Mutating a nanobody against a Leptospiraceae nucleotidyl transferase domain protein

The target is the polymerase nucleotidyl transferase domain-containing protein from a Leptospiraceae bacterium.

Target sequence: MIPPFNTHPLVRQYNDIKKYFRKYETDLSRERIHEFREYARLIDLANMHVAFDITGSLNFGMTVDQSDVDVVLYVHCDDHGLTECTRDNCGKFRDIETQILQTLIRAYAARRHDLQIIDCVNLTLLGHELDRGNAEADIVLRFAFYRSICRSINAALLRPYHLKLQNNSQLVEDLKPHLFAVFDGLCNSSQHRLSMRKYQERLRAMDVAIPDSILTQIRNHLDDFADYDRNEEVLGRLHE

Starting nanobody, numbered sequentially along the chain: EVQLVESGGGLVQAGGSLRLSCVASGIDIWDSEMAWYRQPPGNERDWVATIGLRGTQYADSVKGRFTVSRDNAKNTLYLQMNSLEPEDTATYYCWDEEDNIWGQGTLVTVSS

Modelled complex:
Amino acid sequence: MIPPFNTHPLVRQYNDIKKYFRKYETDLSRERIHEFREYARLIDLANMHVAFDITGSLNFGMTVDQSDVDVVLYVHCDDHGLTECTRDNCGKFRDIETQILQTLIRAYAARRHDLQIIDCVNLTLLGHELDRGNAEADIVLRFAFYRSICRSINAALLRPYHLKLQNNSQLVEDLKPHLFAVFDGLCNSSQHRLSMRKYQERLRAMDVAIPDSILTQIRNHLDDFADYDRNEEVLGRLHE
Amino acid sequence: EVQLVESGGGLVQAGGSLRLSCVASGIDIWDSEMAWYRQPPGNERDWVATIGLRGTQYADSVKGRFTVSRDNAKNTLYLQMNSLEPEDTATYYCWDEEDNIWGQGTLVTVSS
């Protein structure tokens, strides 16, 4: 069941394809997920609460030695007023990023991984904008997008915010055109097509014979994106 | 195919007990964050219990009566429900919070 605030048909297709690949999750993917769980648990003992949303190959369980690891960080912060956390303005973001790199890079030292925090979502700001029902707040849109397609670490930290969004019907309705535009941008990218091909190749290298039905689902997912844009007024606005 | 399948629901008298099961296939759940939710008739889904990084947690309305656990060998999440009340009547859903995967639900009806 997909969260009610994201009803884009391609979200269901994306998640169904992801579930197929996750059935064959690599040992390295399991190890990397465990490392993020351990980091979140250890920092919790120091009374610092973080969560992650996982993107890319790790999200699909298809990480190999050469794969980059890209994650979204969630943290509470009010050190710079009620504003977005960026590397320029947020010591907490920089400190956590440094800790993650120092902790995990040593475990990665014999491998050619790049590890990157691609976004930092300030939960304090997110909570405020959710309480205001602000569909124009970029942070609300990014949260809704990640919650639709990402694999989460310490998701219990995110639950109150997920419920605030899910239970606000007007906000959900107002977000729809914006969320569709963000997802359409992802699915229309050459990077998304390349990723699908790489994951198929990785399964074949594991001696997994991919059924024709799954190959057809992947092709239709990638082709349906273009057709969906042409046939839906809402999707037309999402391309703006 | 990755899926979660709930079972063990049914009709039970107030004061009775039921054990719900959620069998995962296609993924391992042994160290994932897993939760139980319930949807009473005509109402929104309510959180019931979680098993995850911080151990087990329960909604105030079920604390002391319900117990969440898992059996890694069977790849199964459980919800033991004791001292059931008519207000516990709902469709119960298993949720893998890490992978955002929901089961289809199992109906529990508690008669007075």

All structures and binding outcomes here are computed predictions, not measurements.

Step 1 changes binder glutamate 33 to phenylalanine, leucine 53 to methionine, glutamate 98 to lysine and isoleucine 101 to aspartate. Predicted association is strongly disfavored relative to the start, which remains the working design. No reliable pose emerges. Before the change, Glu33 in CDR1 hydrogen bonds to the backbone of target Ala155 and Ala156, and Leu53 in CDR2 lies against target Arg37 and Asn154. In CDR3, Glu98 forms a salt bridge with target Arg37 and Ile101 rests on target Lys19. A lysine facing that arginine could be repelled, but no single mutation can be blamed.

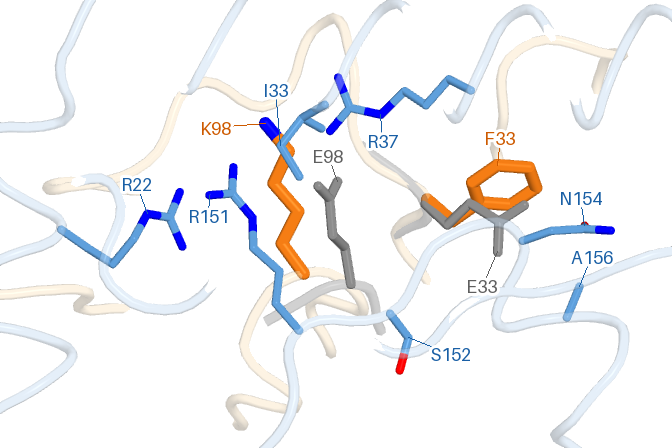
Glutamate 33 to phenylalanine and glutamate 98 to lysine are overlaid on the earlier pose, with old side chains gray, new ones orange and target residues, including Arg37 and Asn154, blue. Only one of the repeated predictions is pictured each time, with dashes for its possible hydrogen bonds; the description keeps to bonds found in a majority of the models.

Step 2 changes glycine 26 to tryptophan, tryptophan 30 to lysine and serine 32 to lysine in CDR1, and glutamine 57 to glutamate in CDR2. The short version: likely better binding, and this becomes the working design. None of the old residues has more than a marginal contact. Now Trp26 lies against target Lys23, and binder Leu53 also reaches target Ala40. Lys30 and Glu57 only graze the target, while Lys32 sits near the like charge of target Arg22. The added packing may explain the gain, although the mutations are not tested separately.

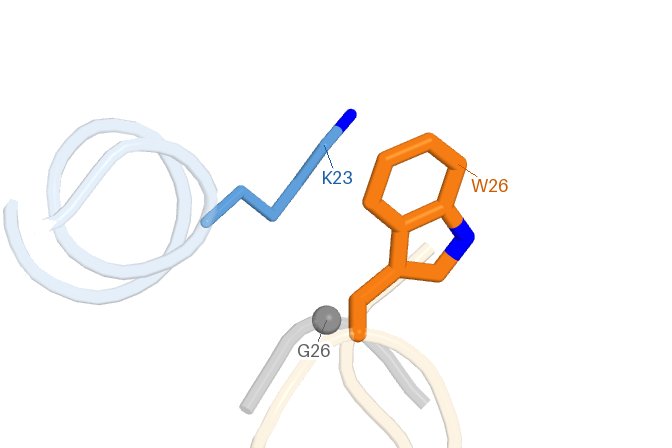
Glycine 26 to tryptophan is shown with target Lys23.

Step 3 changes glutamate 97 to glutamine in CDR3. With this mutation present, the binder's hold is expected to stay about the same, so the working design stands. The salt bridge to target Arg159 gives way to faint contacts around target Ala155 and Ala156. That bridge appears dispensable when the replacement is polar and similar in size.

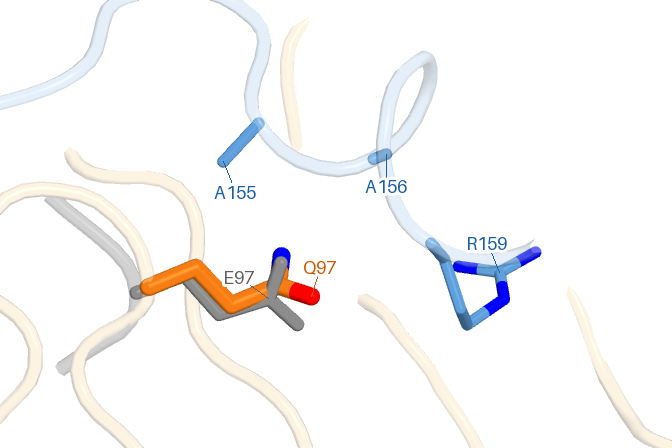
Glutamate 97 to glutamine is shown with target Ala155, Ala156 and Arg159.

In step 4, glutamate 33 to glycine has essentially no effect on predicted binding and is not kept. Glycine gives up the packing against target Asn154 and Ala155 and the hydrogen bonds to the backbone of target Ala155 and Ala156. Binder Asp31 also loses its packing against target Arg37. The contacts do not explain why so much can go at no apparent cost.

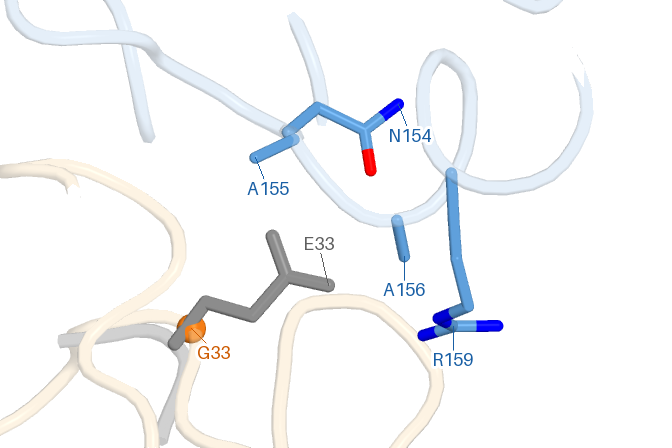
Glutamate 33 to glycine is shown with target Asn154, Ala155 and Ala156.

Step 5 changes glutamate 97 to tryptophan. For this binder, predicted association is disfavored relative to the working design, and the mutation is dropped. The ring lies against target Ala155 and Arg159 in place of the salt bridge, and binder Glu57 pairs with that arginine instead. Binder Glu33 loses its hydrogen bonds to the target backbone. Since glutamine is tolerated at 97, bulk seems a likelier problem than the missing charge.

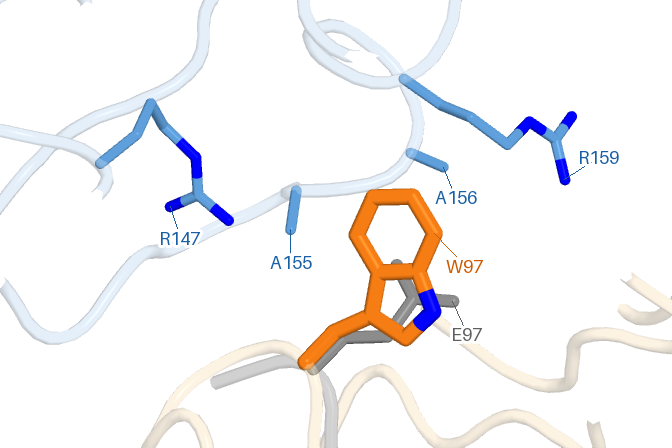
Glutamate 97 to tryptophan is shown with target Ala155 and Arg159.

Step 6 changes glutamate 33 to threonine and aspartate 99 to phenylalanine. In short, binding is likely much worse, and neither is kept. The variant cannot be placed reliably on the target. In the working design, Asp99 in CDR3 forms salt bridges with target Arg22 and Arg151, which phenylalanine cannot do. That loss is a plausible cause, given that position 33 tolerates glycine, but the branched threonine may contribute.

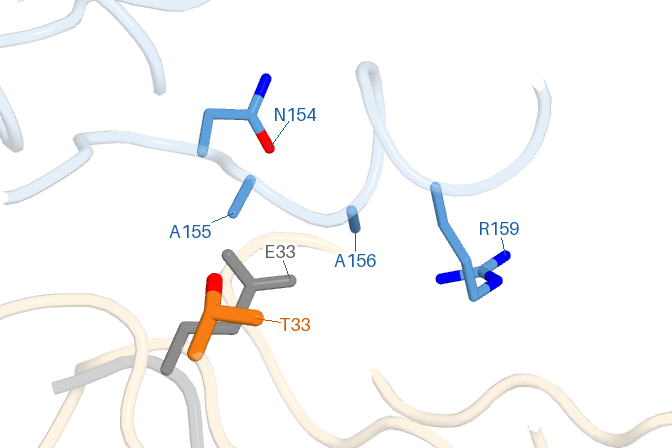
Glutamate 33 to threonine is shown with target Asn154, Ala155 and Ala156.

Step 7 changes tryptophan 95 to valine at the base of CDR3. Provided valine is present, the hold is predicted to tighten, and it joins the working design. The tryptophan only brushes target Arg147, and the valine only brushes target Met1. Elsewhere, binder framework residue Glu44 gains contact with target Asn167. Direct contact at 95 explains little, so perhaps the smaller side chain lets the binder settle more comfortably.

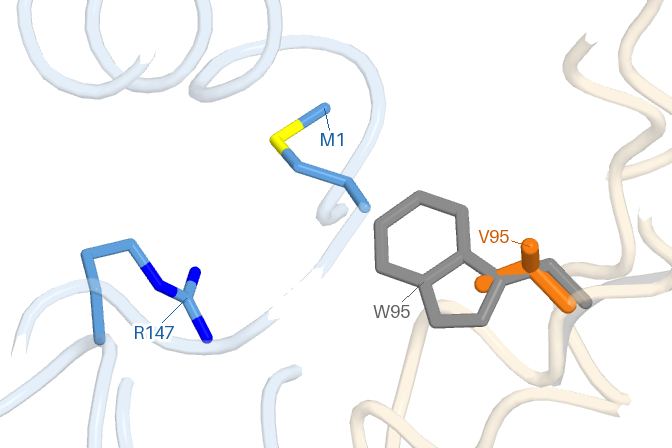
Tryptophan 95 to valine is shown with target Met1 and Arg147.

Step 8 combines threonine 50 to arginine, arginine 54 to tryptophan, valine 95 to leucine and glutamate 98 to aspartate. The set greatly weakens predicted binding and is discarded. The pose shifts, and CDR2 loses both the Thr50 hydrogen bond to target Arg159 and the Arg54 salt bridge to target Asp44. The new residues at 50, 54 and 95 find no lasting contact. Asp98 merely skims target Cys150 and Arg151, without the glutamate's salt bridge to target Arg37 or its backbone hydrogen bond to target Ser152. Any of these losses could matter.

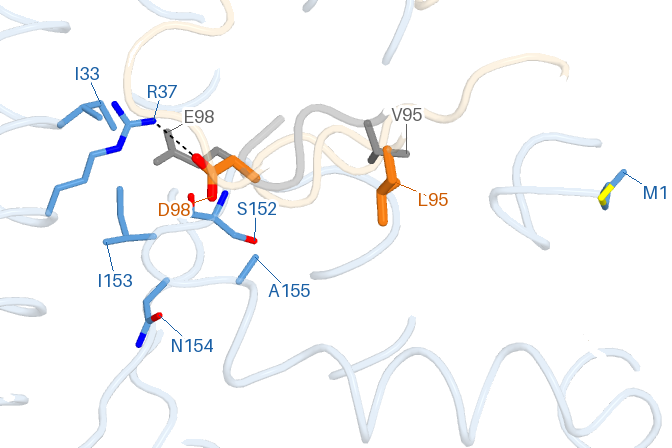
Glutamate 98 to aspartate and valine 95 to leucine are shown with target Met1, Arg37 and Ser152.

Step 9 changes glutamate 97 to arginine. Computed association is strongly disfavored relative to the working design, so glutamate stays. No dependable pose is found. The mutation puts a long, positive side chain where an acid pairs with target Arg159. Read alongside the glutamine and tryptophan results, this suggests that the site tolerates losing its negative charge but resists bulk, especially positively charged bulk.

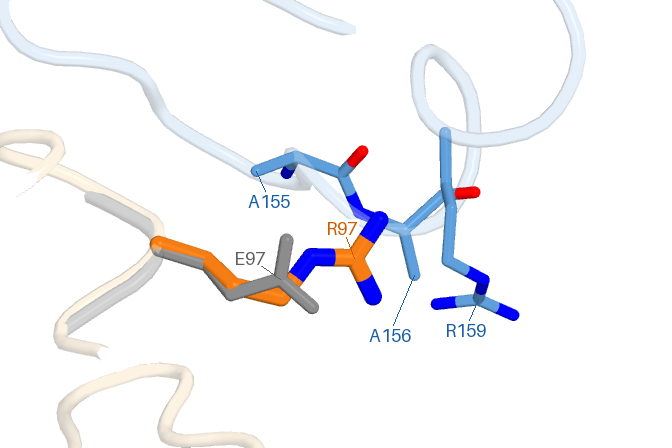
Glutamate 97 to arginine is overlaid on the earlier pose beside target Ala155, Ala156 and Arg159.

Step 10 changes glutamate 33 to lysine and asparagine 100 to serine. The prediction, in brief, is much worse binding, and the pair is dropped. Lys33 retains none of the glutamate's contacts with target Asn154 through Ala156. In CDR3, Ser100 loses the hydrogen bond to the backbone of target Arg147 and makes only glancing contacts. Binder Tyr37 gains a hydrogen bond to target Arg159, evidently too little to compensate. Lysine may be unwelcome on this arginine-rich surface, but its effect cannot be separated from the serine's.

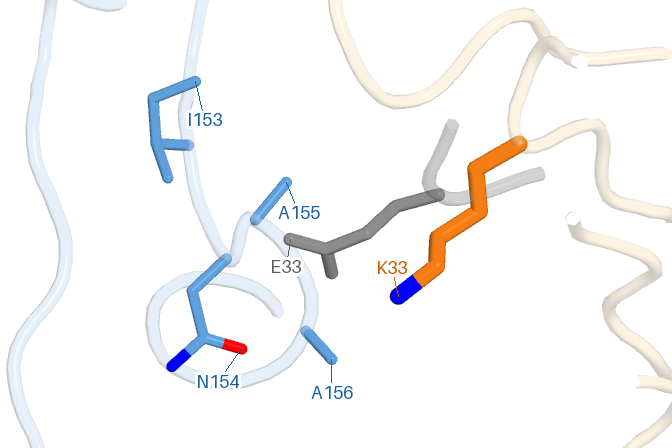
Glutamate 33 to lysine is shown with target Ile153 through Ala156.

Step 11 changes glycine 52 to serine and arginine 54 to glutamine in CDR2. With both present, the hold is expected to tighten, and both enter the working design. Position 52 has no persistent target contact before or after. Gln54 replaces the salt bridge to target Asp44 with a hydrogen bond and rests against target Arg41. A neutral amide may suit a spot with both an acid and an arginine, although the serine could also help by shaping the loop.

Other contacts rearrange. Binder Asp31 meets target His34, Leu53 trades target Asn154 for Glu38, and Glu97 now hydrogen bonds to the backbone of target Met1. Binder Glu44 leaves target Asn167, and Asn100 loses its bond to target Arg147.

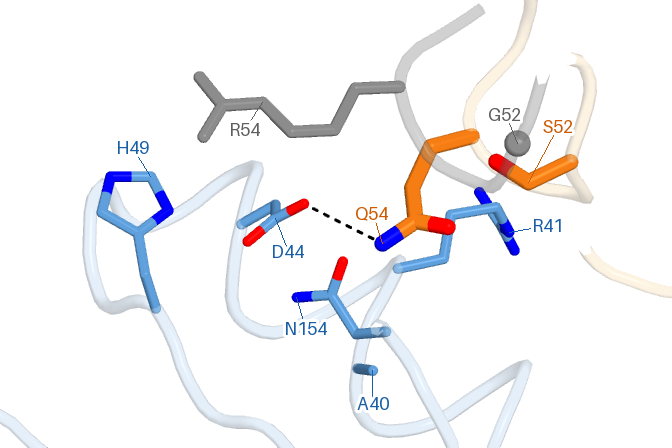
Arginine 54 to glutamine and glycine 52 to serine are shown with target Arg41 and Asp44.

Step 12 combines glutamate 33 to tyrosine, leucine 53 to isoleucine, aspartate 99 to alanine and isoleucine 101 to valine. This sharply weakens modelled binding and is not carried forward. Tyr33 still contacts target Asn154 and Ala156, and position 101 remains at the fringe of target Lys19. Ile53 keeps target Arg41 but loses Arg37 and Glu38, and Ala99 forfeits the salt bridges to target Arg22 and Arg151. As in step 6, removing Asp99 is a suspect, though not an isolated one.

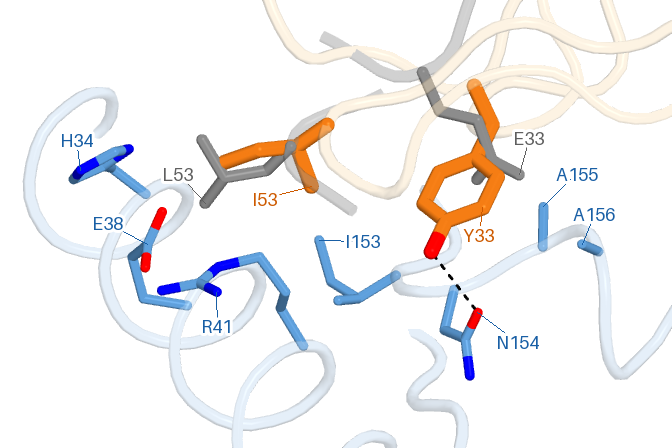
Glutamate 33 to tyrosine and leucine 53 to isoleucine are shown with target Arg41, Asn154 and Ala156.

Step 13 changes glutamate 97 to aspartate and glutamate 98 to proline. For the binder carrying both, predicted association is heavily disfavored, and the working design stands. The pose moves, with position 97 exchanging its hydrogen bond to target Met1 for one from its own backbone to target Arg147. Pro98 keeps the backbone bond with target Ser152 but loses the packing there, along with the salt bridge to target Arg37. Losing that anchor may be what lets the binder move.

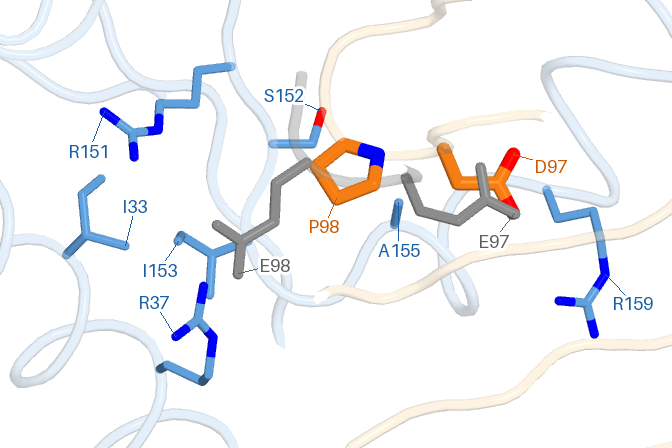
Glutamate 98 to proline and glutamate 97 to aspartate are shown with target Arg37, Ser152 and Arg159.

Step 14 changes leucine 53 to histidine, glutamate 97 to aspartate, glutamate 98 to aspartate and aspartate 99 to serine. The short version: likely far worse binding, and nothing is kept. There is no trustworthy pose to inspect. The original CDR3 acids reach target Met1, Arg22, Arg37 and Arg151, so shortening or neutralizing them plausibly disrupts that network. Histidine may also disturb the leucine's packing on the target helix around Glu38.

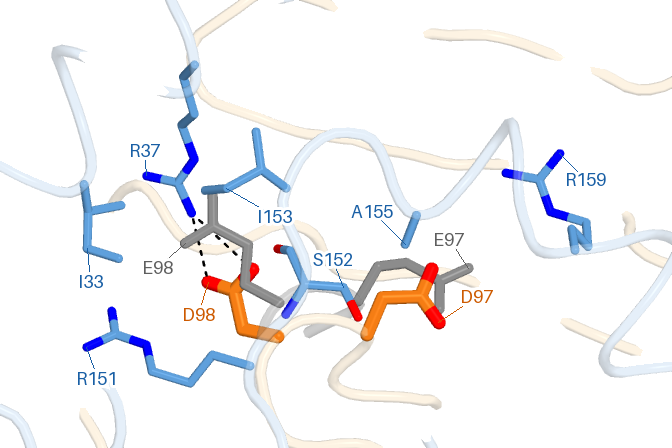
Glutamate 98 to aspartate and glutamate 97 to aspartate are shown with target Arg37, Arg151 and Arg159.

Step 15 changes leucine 53 to phenylalanine and asparagine 100 to tryptophan. With these present, the hold is predicted to loosen greatly, and both are dropped. Phe53 spreads across target Arg37, Ala40, Arg41, Ile153 and Asn154, leaving Glu38. Trp100 lies against target Arg147 and His162, whereas Asn100 hydrogen bonds to the backbone of target Met1 and touches Pro3. Binder Glu97 also leaves target Met1, joining binder Glu57 in salt bridges to target Arg159. The large rings find new contacts, but apparently at the expense of a better arrangement.

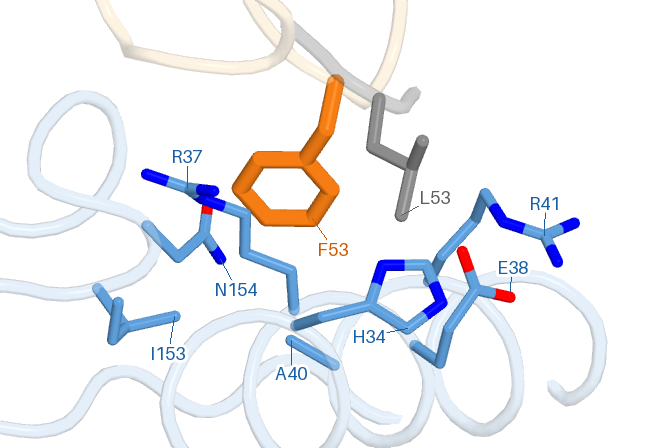
Leucine 53 to phenylalanine is shown with target Arg37, Ala40, Arg41 and Asn154.

In step 16, glutamate 98 to proline on its own weakens predicted binding and is not kept. The backbone hydrogen bond with target Ser152 survives, but the salt bridge to target Arg37 and the packing against both residues disappear. The pose shifts, and binder Leu53 also comes off that arginine. The backbone bond alone thus seems insufficient, though proline's rigidity may add to the cost. The larger drop in step 13 suggests that aspartate at 97 does further harm in this setting.

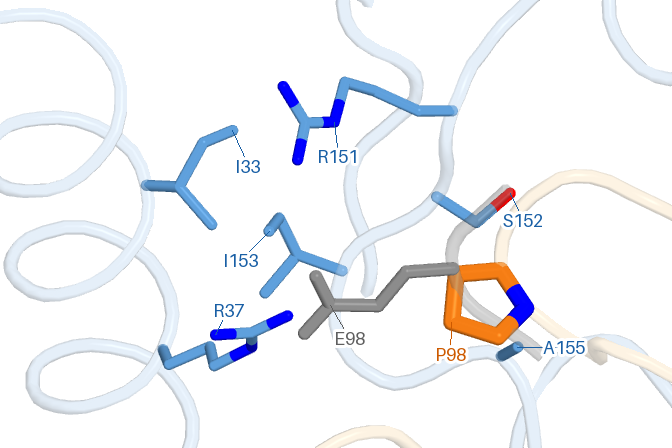
Glutamate 98 to proline is shown with target Arg37 and Ser152.

Step 17 changes aspartate 31 to tyrosine in CDR1. Predicted association is on par with the working design, which keeps its aspartate. Tyr31 preserves the contact with target His34 and adds one with target Arg37, so extra aromatic packing here seems to bring no net benefit.

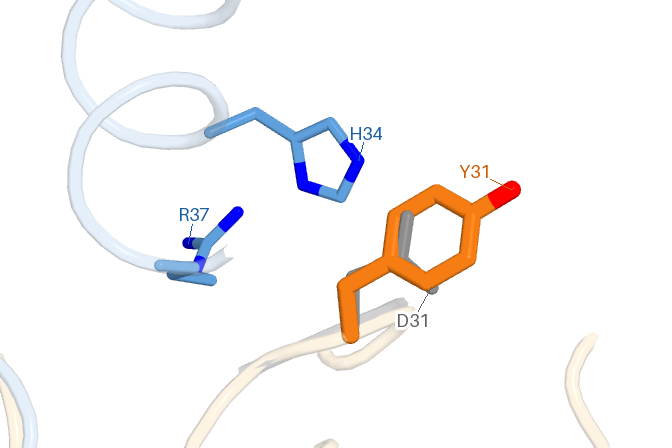
Aspartate 31 to tyrosine is shown with target His34 and Arg37.

The best design overall is the working design from step 11, carrying Trp26, Lys30, Lys32, Ser52, Gln54, Glu57 and Val95. It is predicted to bind far better than the start, with a confidently modelled interface.

Final sequence: EVQLVESGGGLVQAGGSLRLSCVASWIDIKDKEMAWYRQPPGNERDWVATISLQGTEYADSVKGRFTVSRDNAKNTLYLQMNSLEPEDTATYYCVDEEDNIWGQGTLVTVSS

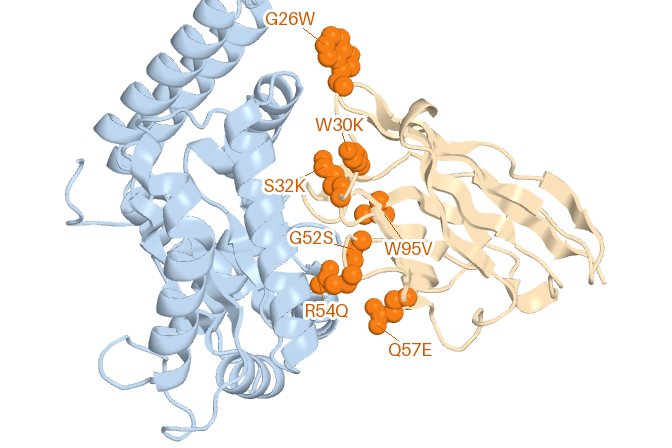
The whole final complex is shown with the target pale blue, the binder pale orange and the side chains that differ from the start as orange spheres.

The predictions favor an acidic CDR3 facing this target's arginines. Binder Glu98, paired with target Arg37 and bonded to the backbone of target Ser152, has the most direct support. Binder Asp99 bridges target Arg22 and Arg151, and every variant lacking it fares far worse, though always with other mutations present. Around these, the favored design places Leu53 and a neutral, polar Gln54 on the target helix running through Arg37 to Asp44, an aromatic Trp26 on target Lys23, and Asn100 at the target's N-terminus. Those choices are tested only in groups, whereas valine in place of tryptophan at binder position 95 improves predicted binding by itself.

There is some freedom in the binder, since glutamine at 97, glycine at 33 and tyrosine at 31 are each tolerated. The predictions argue against bulky or positive side chains at 97 and proline at 98. With less certainty, they also disfavor shortening the acid at 98 or reversing its charge, removing the acid at 99, and placing large aromatics at 53 and 100 together.